# Editing an antibody Fv against an archaeal tetratricopeptide repeat protein

A tyrosine in an acid-rich loop marked the middle of the site on the target, an archaeal tetratricopeptide repeat protein. The binder was an antibody Fv, numbered sequentially along each chain. All structures and outcomes here were computed, and none was measured.

Target: MTGLFGKKSNKKESSVRNQMKELRKLVKDKQYDKAIKVGDGILRKTPHNHDVHFIIGGIYYMRGKLKTALIHFDEALKIGEYDPDVLLLKANAHFKLGQIKDSIASCEKLKEIDPKNKSLKELESKIQQRNKN

Starting design: VH: EVQLQESGPSLVKPSQTLSLTCSVTGDSFTSNYWSWIRKFPGNKLEYMGYINSSGSTYYHPSLKSRISITRDTSKNQHYLQLSSVTTEDTATYYCANYYLDYWGEGTLVTVSA VL: DIVLTQSPATLSVTPGDSVSLSCRASQSIKMSLHWYQQKSHESPRLLIKYAFELMSGIPSRFSGSGSGTDFTLSINSVETEDFGMYFCQQSSKLLYTFGGGTKLEIK

Co-folded model of the target and the binder:
């Protein structure tokens, strides 16, 4: 009754589902170059995939490719506007790029969710210190 | 793997305070944002609010005068208090994370004289 | 507040049928719409997030579509284990809201 040998196949959906499973395994195993390639493949099929943008953006962020990371974080935030993890990464990425106005904007959005966030306070302190120097 | 479990009394008298505990296990790297949701008889779900990593809270406006969500991070627990309950507060109460992809098993609380 | 209207309230089907459940939002929520299944005596289970992103471990017969205000959960060839309640939920605004649910029951 399982249909193991039948013609039951939604190839596009099944392919993306299998690719997501592979992507998460590659990230867990820290195979980031392969993860990016798999993620790019998923995005060609599903360009508005929130989790893929978050994962791939996170990889680029850890590698210091901050402009590329921000492209992915912005796509994720178009899909899930109130994602505190993405907002914090975006704020930090902008800060590291010297884009202080954009960093502050992301911090203000995060304050709607968590106004006393410790990482937010630390980043705001760094912003103030940078302006004194 | 994150696991959540609600605990507390299953019967509360009108005008008393409903108090529940959510215990979180198996999570050392996920968000510190914890939600409470309830399901009324008749299958209506209501998002009650959350507590964030800093201890700040967001509450459903209709509950704001009666609800308190607190936490003890050293115990990996968060708590719901709902004061001045009536029979209309009879529901199954769930704790969950912020993204609502991890839910506790739920606990039925009956408010009855 | 964003109101989610689910229809129909009850859907009676025979196993093997394909069905579609509707969720309409009172204002655009873009793709911030999520689908849950709740069987008797169980907690809600997230099936689909962000309109179409199928959660790990959920059978491929489930799919989601839509954006803006009109969203659909589709089940291709309903199985007996699929009967239960289905809820949509929005995360476009901080006050998360749920639809009133659709009961999927055996005919």
């Amino acid at each position: 009754m399982t249909g193991l040998f039948g013609k039951k196949s939604n190839k596009k959906e099944s392919s993306v589902r299998n690719q997501m499973k592979e992507l998460r395994k590659l990230v867990k195993d820290k195979q980031y170059d392969k993860a990016i390639k798999v993620g790019d493949g998923i995005l060609r099929k599903t360009p508005h995939n929130h989790d893929v943008h978050f994962i791939i953006g996170g990889i680029y962020y850890m590698r210091g490719k901050l402009k590329t990371a921000l492209i992915h974080f912005d796509e994720a935030l178009k899909i899930g506007e109130y994602d505190p993890d993405v907002l914090l990464l975006k704020a930090n990425a902008h800060f590291k790029l010297g884009q202080i106005k954009d960093s502050i904007a992301s911090c203000e959005k995060l304050k709607e969710i968590d106004p006393k966030n410790k990482s937010l306070k630390e980043l705001e302190s760094k912003i103030q210190q940078r302006n004194k120097n | 793997e994150v696991q959540l479990q609600e605990s507390g009394p299953s019967l509360v008298k009108p005008s008393q305070t409903l108090s529940l505990t959510c215990s979180v296990t198996g999570d050392s790297f996920t968000s510190n944002y914890w939600s409470w949701i309830r399901k009324f008889p008749g299958n209506k779900l209501e998002y009650m609010g959350y507590i964030n990593s800093s201890g700040s809270t967001y509450y459903h406006p209709s509950l704001k005068s009666r609800i308190s969500i607190t936490r003890d991070t050293s115990k990996n627990q968060h708590y719901l208090q709902l004061s001045s309950v009536t029979t209309e507060d009879t529901a199954t109460y769930y704790c969950a994370n912020y993204y609502l992809d991890y839910w506790g098993e739920g606990t039925l609380v009956t408010v009855s004289a | 507040d964003i109101v989610l209207t689910q229809s129909p309230a009850t859907l009676s089907v025979t196993p093997g049928d394909s069905v579609s459940l509707s969720c309409r939002a009172s204002q655009s929520i873009k793709m911030s719409l999520h689908w849950y299944q709740q069987k008797s005596h169980e907690s809600p289970r997230l099936l689909i997030k962000y309109a179409f992103e199928l959660m790990s471990g959920i059978p491929s017969r489930f799919s989601g579509s839509g954006s803006g205000t009109d969203f659909t959960l589709s089940i291709n060839s309903v199985e007996t284990e699929d009967f239960g309640m289905y809820f949509c939920q929005q995360s476009s605004k901080l006050l998360y809201t749920f639809g009133g649910g659709t009961k999927l029951e055996i005919k």

## 1. Heavy-chain Thr30Arg

Heavy-chain Thr30, in CDR-H1, had no steady contact with the target. Thr30Arg was predicted to be a better binder than the starting design, and it became the current lead. The arginine lay against target Phe54 and formed salt bridges with Asp83 and Asp85, probably reaching an acidic pair that threonine could not.

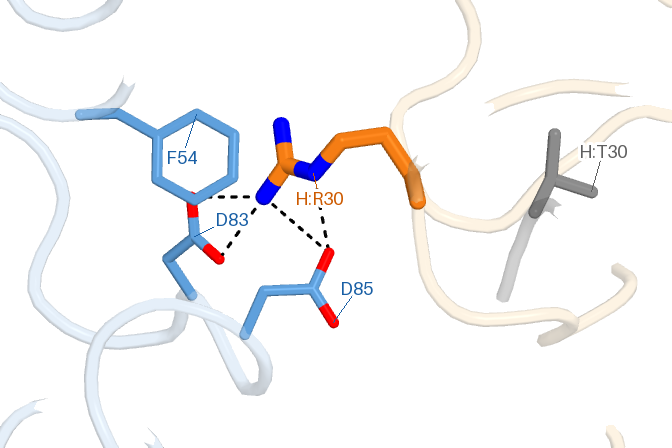
Heavy-chain Thr30Arg beside target Phe54, Asp83 and Asp85, with the old side chain gray, the new one orange and target residues blue. The close-ups each come from a single predicted structure, whose polar contacts are dashed; a bond that most other predictions lack is treated as absent in the text.

## 2. Light-chain Tyr50Glu

Light-chain Tyr50, in CDR-L2, rested on target His50, Ile79 and Gly80. Predicted affinity following Tyr50Glu turned out far lower. No reliable pose emerged. Losing the ring and adding negative charge near target Asp51 may both have hurt.

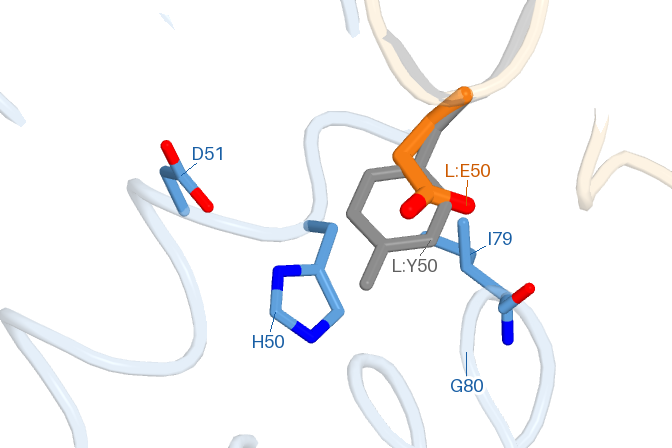
Light-chain Tyr50Glu, laid onto the earlier pose, with target His50, Asp51, Ile79 and Gly80.

## 3. Heavy-chain Ser54His

Heavy-chain Ser54, in CDR-H2, hydrogen-bonded to target Asp114 and touched Lys116. For the Ser54His variant, predicted binding deteriorated. Histidine lay against target Lys118 instead, and several heavy-chain tyrosines left Ile113. The ring may have been too bulky beside this loop.

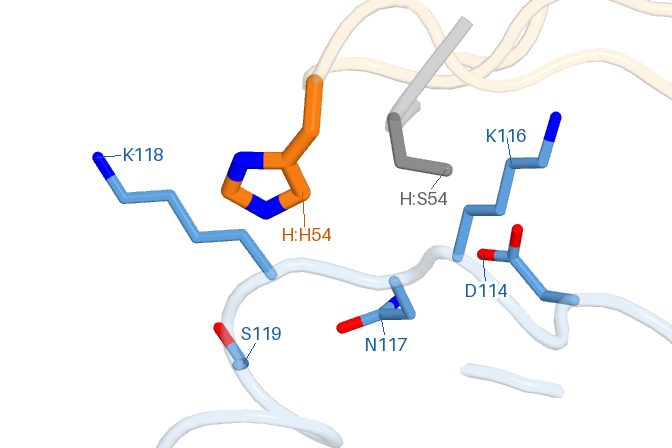
Heavy-chain Ser54His near target Asp114, Lys116 and Lys118.

## 4. Light-chain Ser92Val

Light-chain Ser92, in CDR-L3, grazed target Glu81 and Tyr82. Ser92Val was predicted to be a poorer binder than the current lead. Valine only brushed target Tyr82 and Ile113, while the pose shifted and heavy-chain Ser54 lost its bond to target Asp114. The branched side chain apparently disturbed the fit for little return.

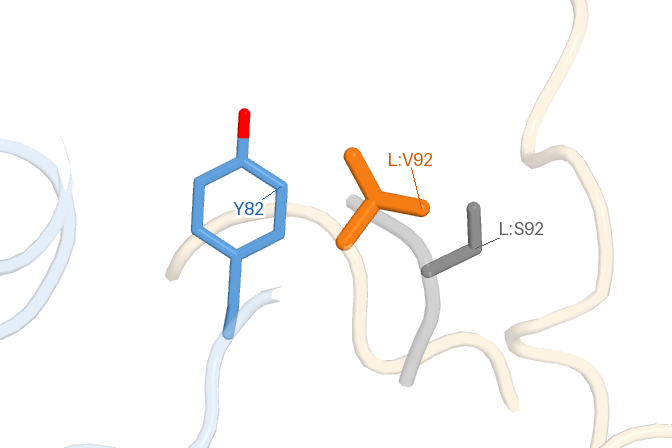
Light-chain Ser92Val beside target Tyr82.

## 5. Light-chain Ser92Ile

The same serine, at the fringe of target Glu81 and Tyr82, became isoleucine. Computed affinity came out lower. Isoleucine did pack against target Tyr82, but the heavy chain lost contacts with Ile113 and Asp114, as it had with valine. Branched hydrophobic residues seemed ill suited here.

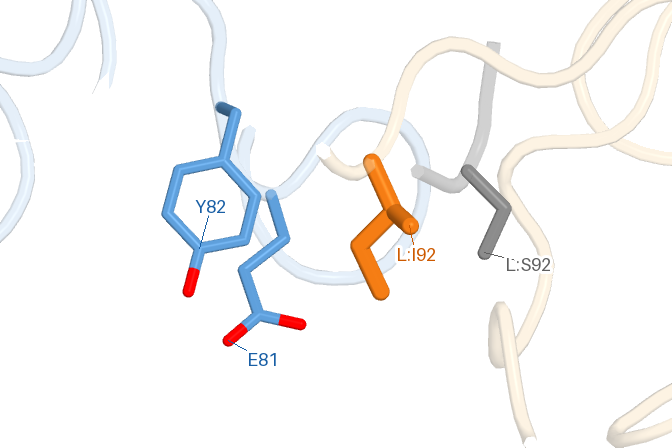
Light-chain Ser92Ile beside target Glu81 and Tyr82.

## 6. Light-chain Tyr50Phe + Leu94Phe

Light-chain Tyr50 covered target His50, Ile79 and Gly80, and light-chain Leu94, in CDR-L3, met target Tyr82 and Glu112. With both changed to phenylalanine, modelled binding weakened. Light-chain Phe50 kept the tyrosine's contacts, whereas Phe94 held none steadily. That pointed to position 94, though this candidate could not separate the edits.

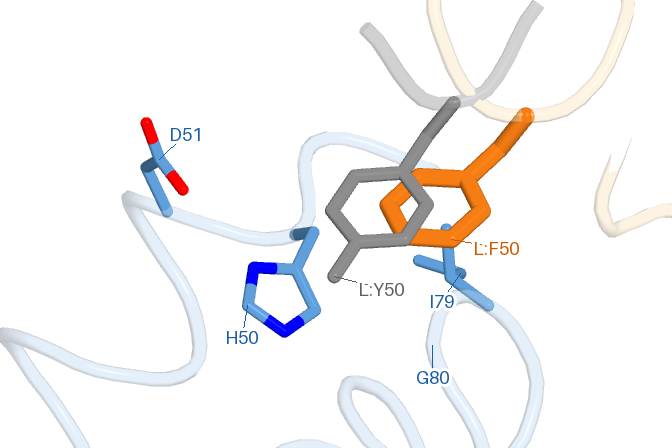
Light-chain Tyr50Phe with target His50, Ile79 and Gly80.

## 7. Heavy-chain Arg30Lys + Asn52His + light-chain Met55Ile

Heavy-chain Arg30 bridged target Asp83 and Asp85, heavy-chain Asn52 (CDR-H2) bonded to target Asp114 and the Ile113 backbone, and light-chain Met55 (CDR-L2) skimmed target Arg17. The triple variant was expected to be a far poorer binder than the current lead. It could not be placed confidently on the target. Altering two polar anchors at once was a plausible cause, but no single edit could be blamed.

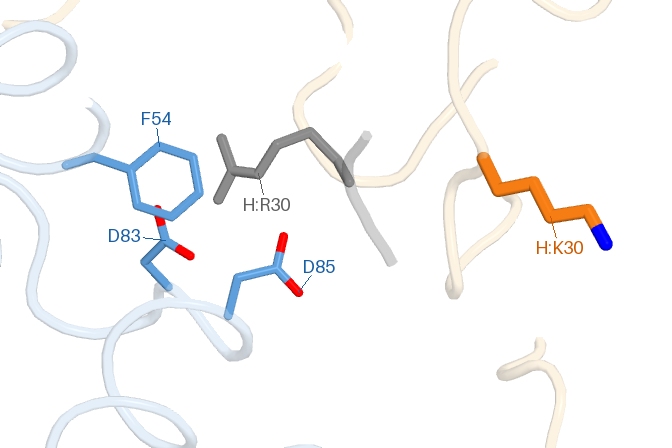
Heavy-chain Arg30Lys, laid onto the earlier pose, with target Phe54, Asp83 and Asp85.

## 8. Heavy-chain Tyr33Phe

Heavy-chain Tyr33, in CDR-H1, packed against target Pro84, Ile113 and Asp114 and hydrogen-bonded to the last. Predicted affinity following Tyr33Phe was higher, making this the current lead. The ring stayed on target Pro84 and Asp114, but the hydrogen bond and several contacts with Ile113 disappeared. The contacts did not explain the gain.

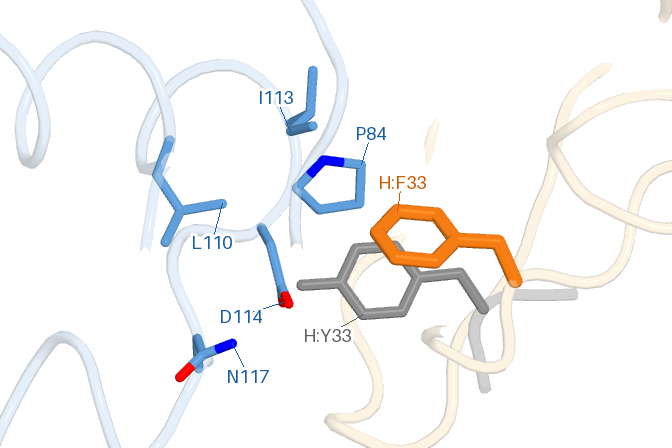
Heavy-chain Tyr33Phe among target Pro84, Ile113 and Asp114.

## 9. Heavy-chain Phe33Arg

Heavy-chain Phe33 sat on target Pro84 and Asp114. For the Phe33Arg variant, predicted binding deteriorated sharply. Arginine kept target Pro84 and formed a salt bridge with Asp85, but the pose moved and CDR-H2 lost contacts with target Asp114 and Lys116. Even among acidic residues, this position seemed to need a ring more than a charge.

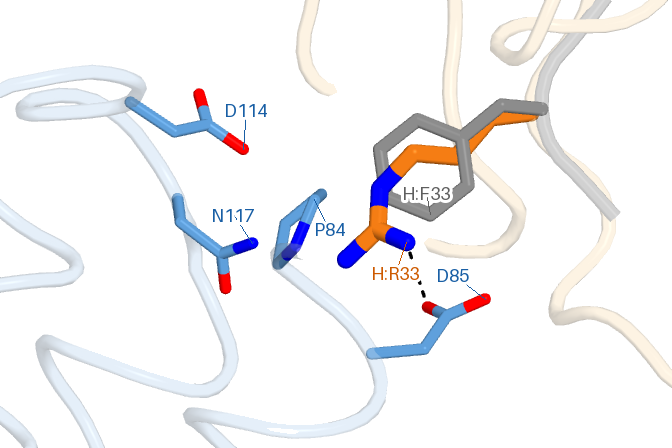
Heavy-chain Phe33Arg, with the old binder laid onto the new pose, near target Pro84, Asp85 and Asp114.

## 10. Light-chain Ser32Ala + Leu94Ile

Light-chain Ser32, in CDR-L1, bonded to the backbone of target Ile79, and light-chain Leu94 now touched target Ile113. Ser32Ala + Leu94Ile was predicted to bind better than the current lead and replaced it. Alanine gave up the hydrogen bond, while isoleucine spanned target Tyr82, Glu112 and Ile113. The broader packing may have outweighed that loss, though neither edit was tested alone.

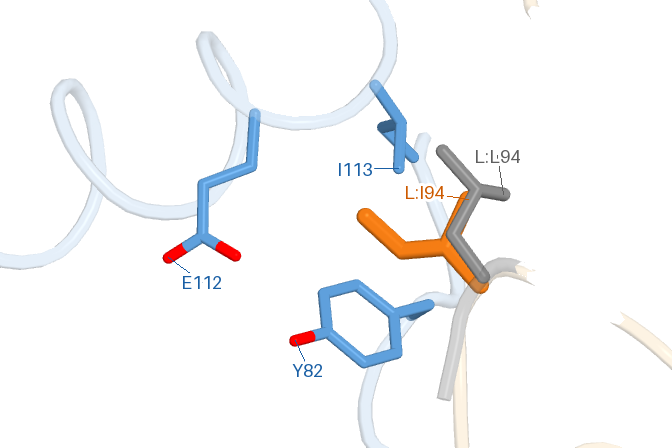
Light-chain Leu94Ile against target Tyr82, Glu112 and Ile113.

## 11. Heavy-chain Asn52Ser + light-chain Met31Leu + Leu54Glu

Heavy-chain Asn52 bonded to target Asp114, light-chain Met31 (CDR-L1) touched target His48, and light-chain Leu54 (CDR-L2) leaned on target Arg17. Computed affinity rose with the three edits, and all were carried forward. Serine kept the bond to target Asp114, leucine added Ile79 to His48, and glutamate formed a salt bridge with Arg17. The added packing and the charge pairing could each have contributed.

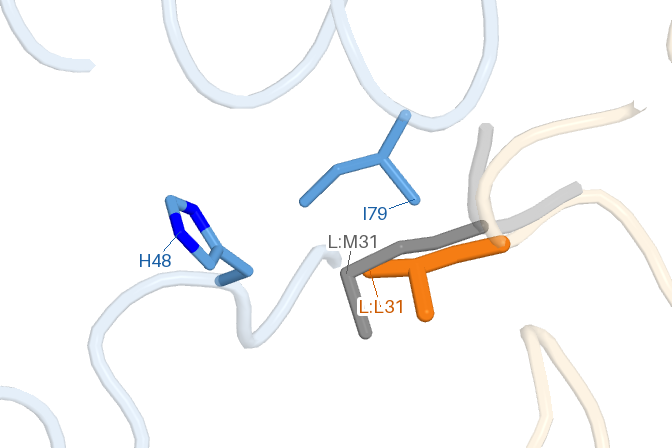
Light-chain Met31Leu beside target His48 and Ile79.

## 12. Light-chain Leu31Gln

Light-chain Leu31 lay against target His48 and Ile79. For the Leu31Gln variant, predicted binding persisted about unchanged, and the current lead stayed. Glutamine kept target Ile79 and bonded to the His48 backbone, apparently an even trade of packing for a polar contact.

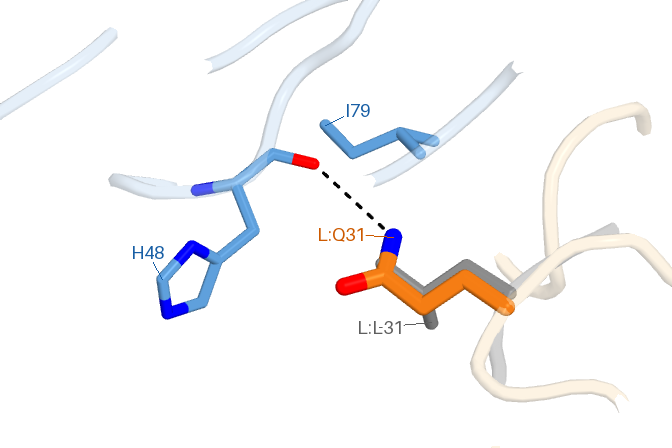
Light-chain Leu31Gln beside target His48 and Ile79.

## 13. Light-chain Tyr50Phe

Light-chain Tyr50 still covered target His50, Ile79 and Gly80. Tyr50Phe alone was predicted to be on par with the current lead and was not kept. Phenylalanine made the same contacts, suggesting that the ring mattered more than the hydroxyl. This also strengthened the suspicion of Leu94Phe in candidate 6, although the backgrounds differed.

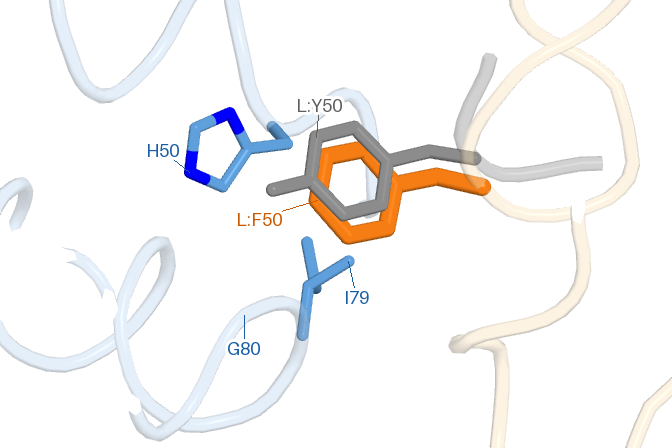
Light-chain Tyr50Phe against target His50, Ile79 and Gly80.

## 14. Heavy-chain Ser31Arg + light-chain Lys49Arg + Phe52Tyr

Heavy-chain Ser31 (CDR-H1) touched target Pro84 and bonded to Asp85. In the light chain, framework Lys49 paired with target Asp51, and Phe52 (CDR-L2) rested on target Thr46 and Asn49. Predicted affinity following these edits was lower. Yet the heavy-chain arginine formed a salt bridge with target Asp85, the light-chain arginine kept Asp51, and tyrosine bonded to the backbones of His48 and Asn49. These contacts left the decline unexplained.

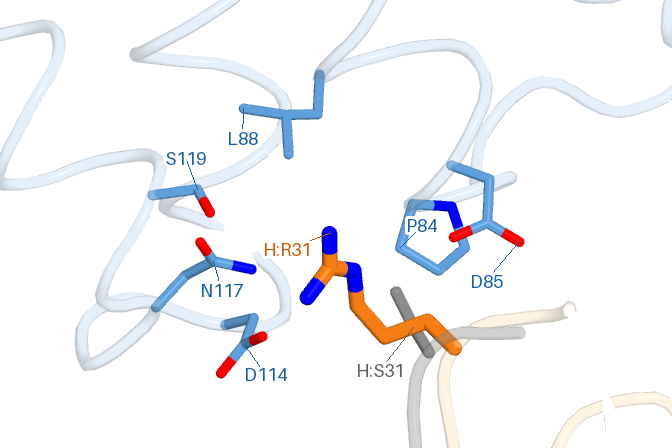
Heavy-chain Ser31Arg near target Pro84 and Asp85.

## 15. Heavy-chain Ser54Gly + light-chain Leu31Lys + Glu54Leu

Heavy-chain Ser54 touched target Lys116 and bonded to the Lys118 backbone. Light-chain Leu31 met target His48 and Ile79, and light-chain Glu54 paired with target Arg17. For this triple variant, modelled binding deteriorated. Glycine made a backbone bond to target Asp114, but lysine found no steady partner and leucine hardly reached Arg17. Any of the lost contacts could have mattered.

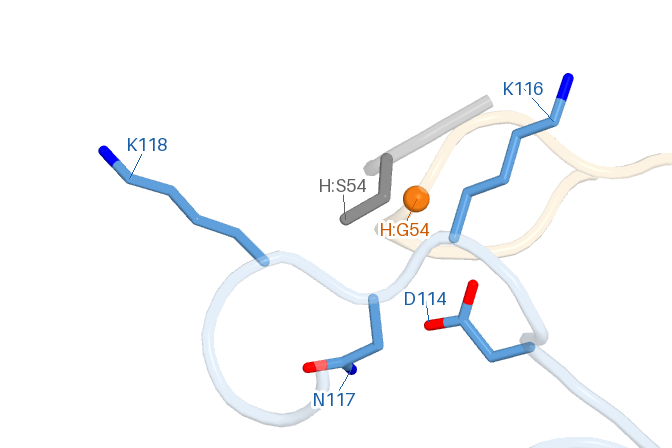
Heavy-chain Ser54Gly near target Asp114, Lys116 and Lys118.

## 16. Heavy-chain Phe33Gln + light-chain Glu54Leu

Heavy-chain Phe33 packed against target Pro84, Ile113 and Asp114, and light-chain Glu54 held target Arg17. The double variant was expected to be a poorer binder than the current lead. Both new side chains only grazed those partners. Losing the ring, the salt bridge or both probably accounted for the drop.

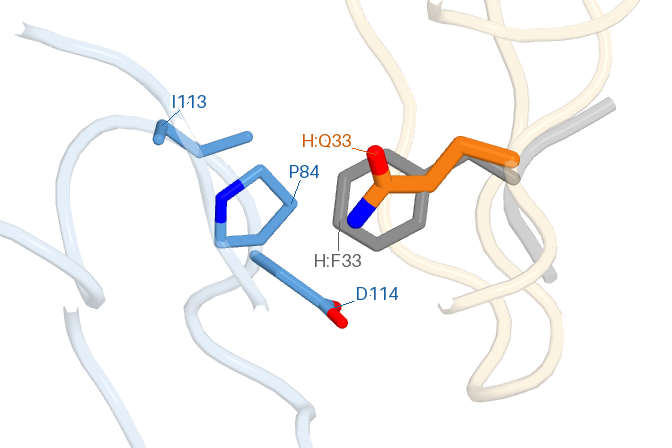
Heavy-chain Phe33Gln near target Pro84, Ile113 and Asp114.

## The final design

Candidate 11 was the overall best, with a confidently modelled interface and far better predicted binding than the start. It carried heavy-chain Thr30Arg + Tyr33Phe + Asn52Ser and light-chain Met31Leu + Ser32Ala + Leu54Glu + Leu94Ile.

Final design: VH: EVQLQESGPSLVKPSQTLSLTCSVTGDSFRSNFWSWIRKFPGNKLEYMGYISSSGSTYYHPSLKSRISITRDTSKNQHYLQLSSVTTEDTATYYCANYYLDYWGEGTLVTVSA VL: DIVLTQSPATLSVTPGDSVSLSCRASQSIKLALHWYQQKSHESPRLLIKYAFEEMSGIPSRFSGSGSGTDFTLSINSVETEDFGMYFCQQSSKILYTFGGGTKLEIK

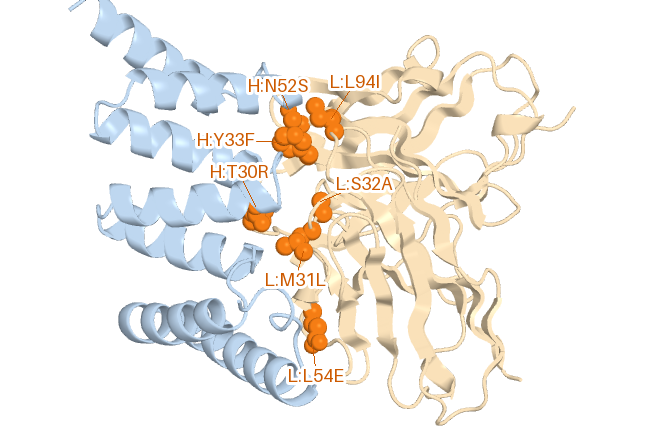
The whole final complex, with the target pale blue, the binder pale orange and side chains that differ from the start as orange spheres.

## What this target wanted from a binder

In the heavy chain, the predictions favored arginine at 30, reaching target Asp83 and Asp85, and phenylalanine at 33, over target Pro84. Each was supported by a single edit. Serines at 52, 54 and 56 bonded to the target loop from Asp114 to Lys118. Heavy-chain Tyr50, Tyr98 and Tyr99, never edited, held target Ile113 and the stretch from Tyr82 to Asp85.

In the light chain, the predictions favored tyrosine or phenylalanine at 50, over target His50, Ile79 and Gly80, and accepted leucine or glutamine at 31. Light-chain Lys49 paired with target Asp51. Isoleucine at light-chain 94, against target Tyr82, and glutamate at 54, opposite target Arg17, were favored only within combined edits.

The predictions disfavored replacing the ring at heavy-chain 33 with arginine or the one at light-chain 50 with glutamate, along with histidine at heavy-chain 54 and branched hydrophobic residues at light-chain 92. A new salt bridge was not enough in itself, and it appeared to help only where the surrounding fit survived.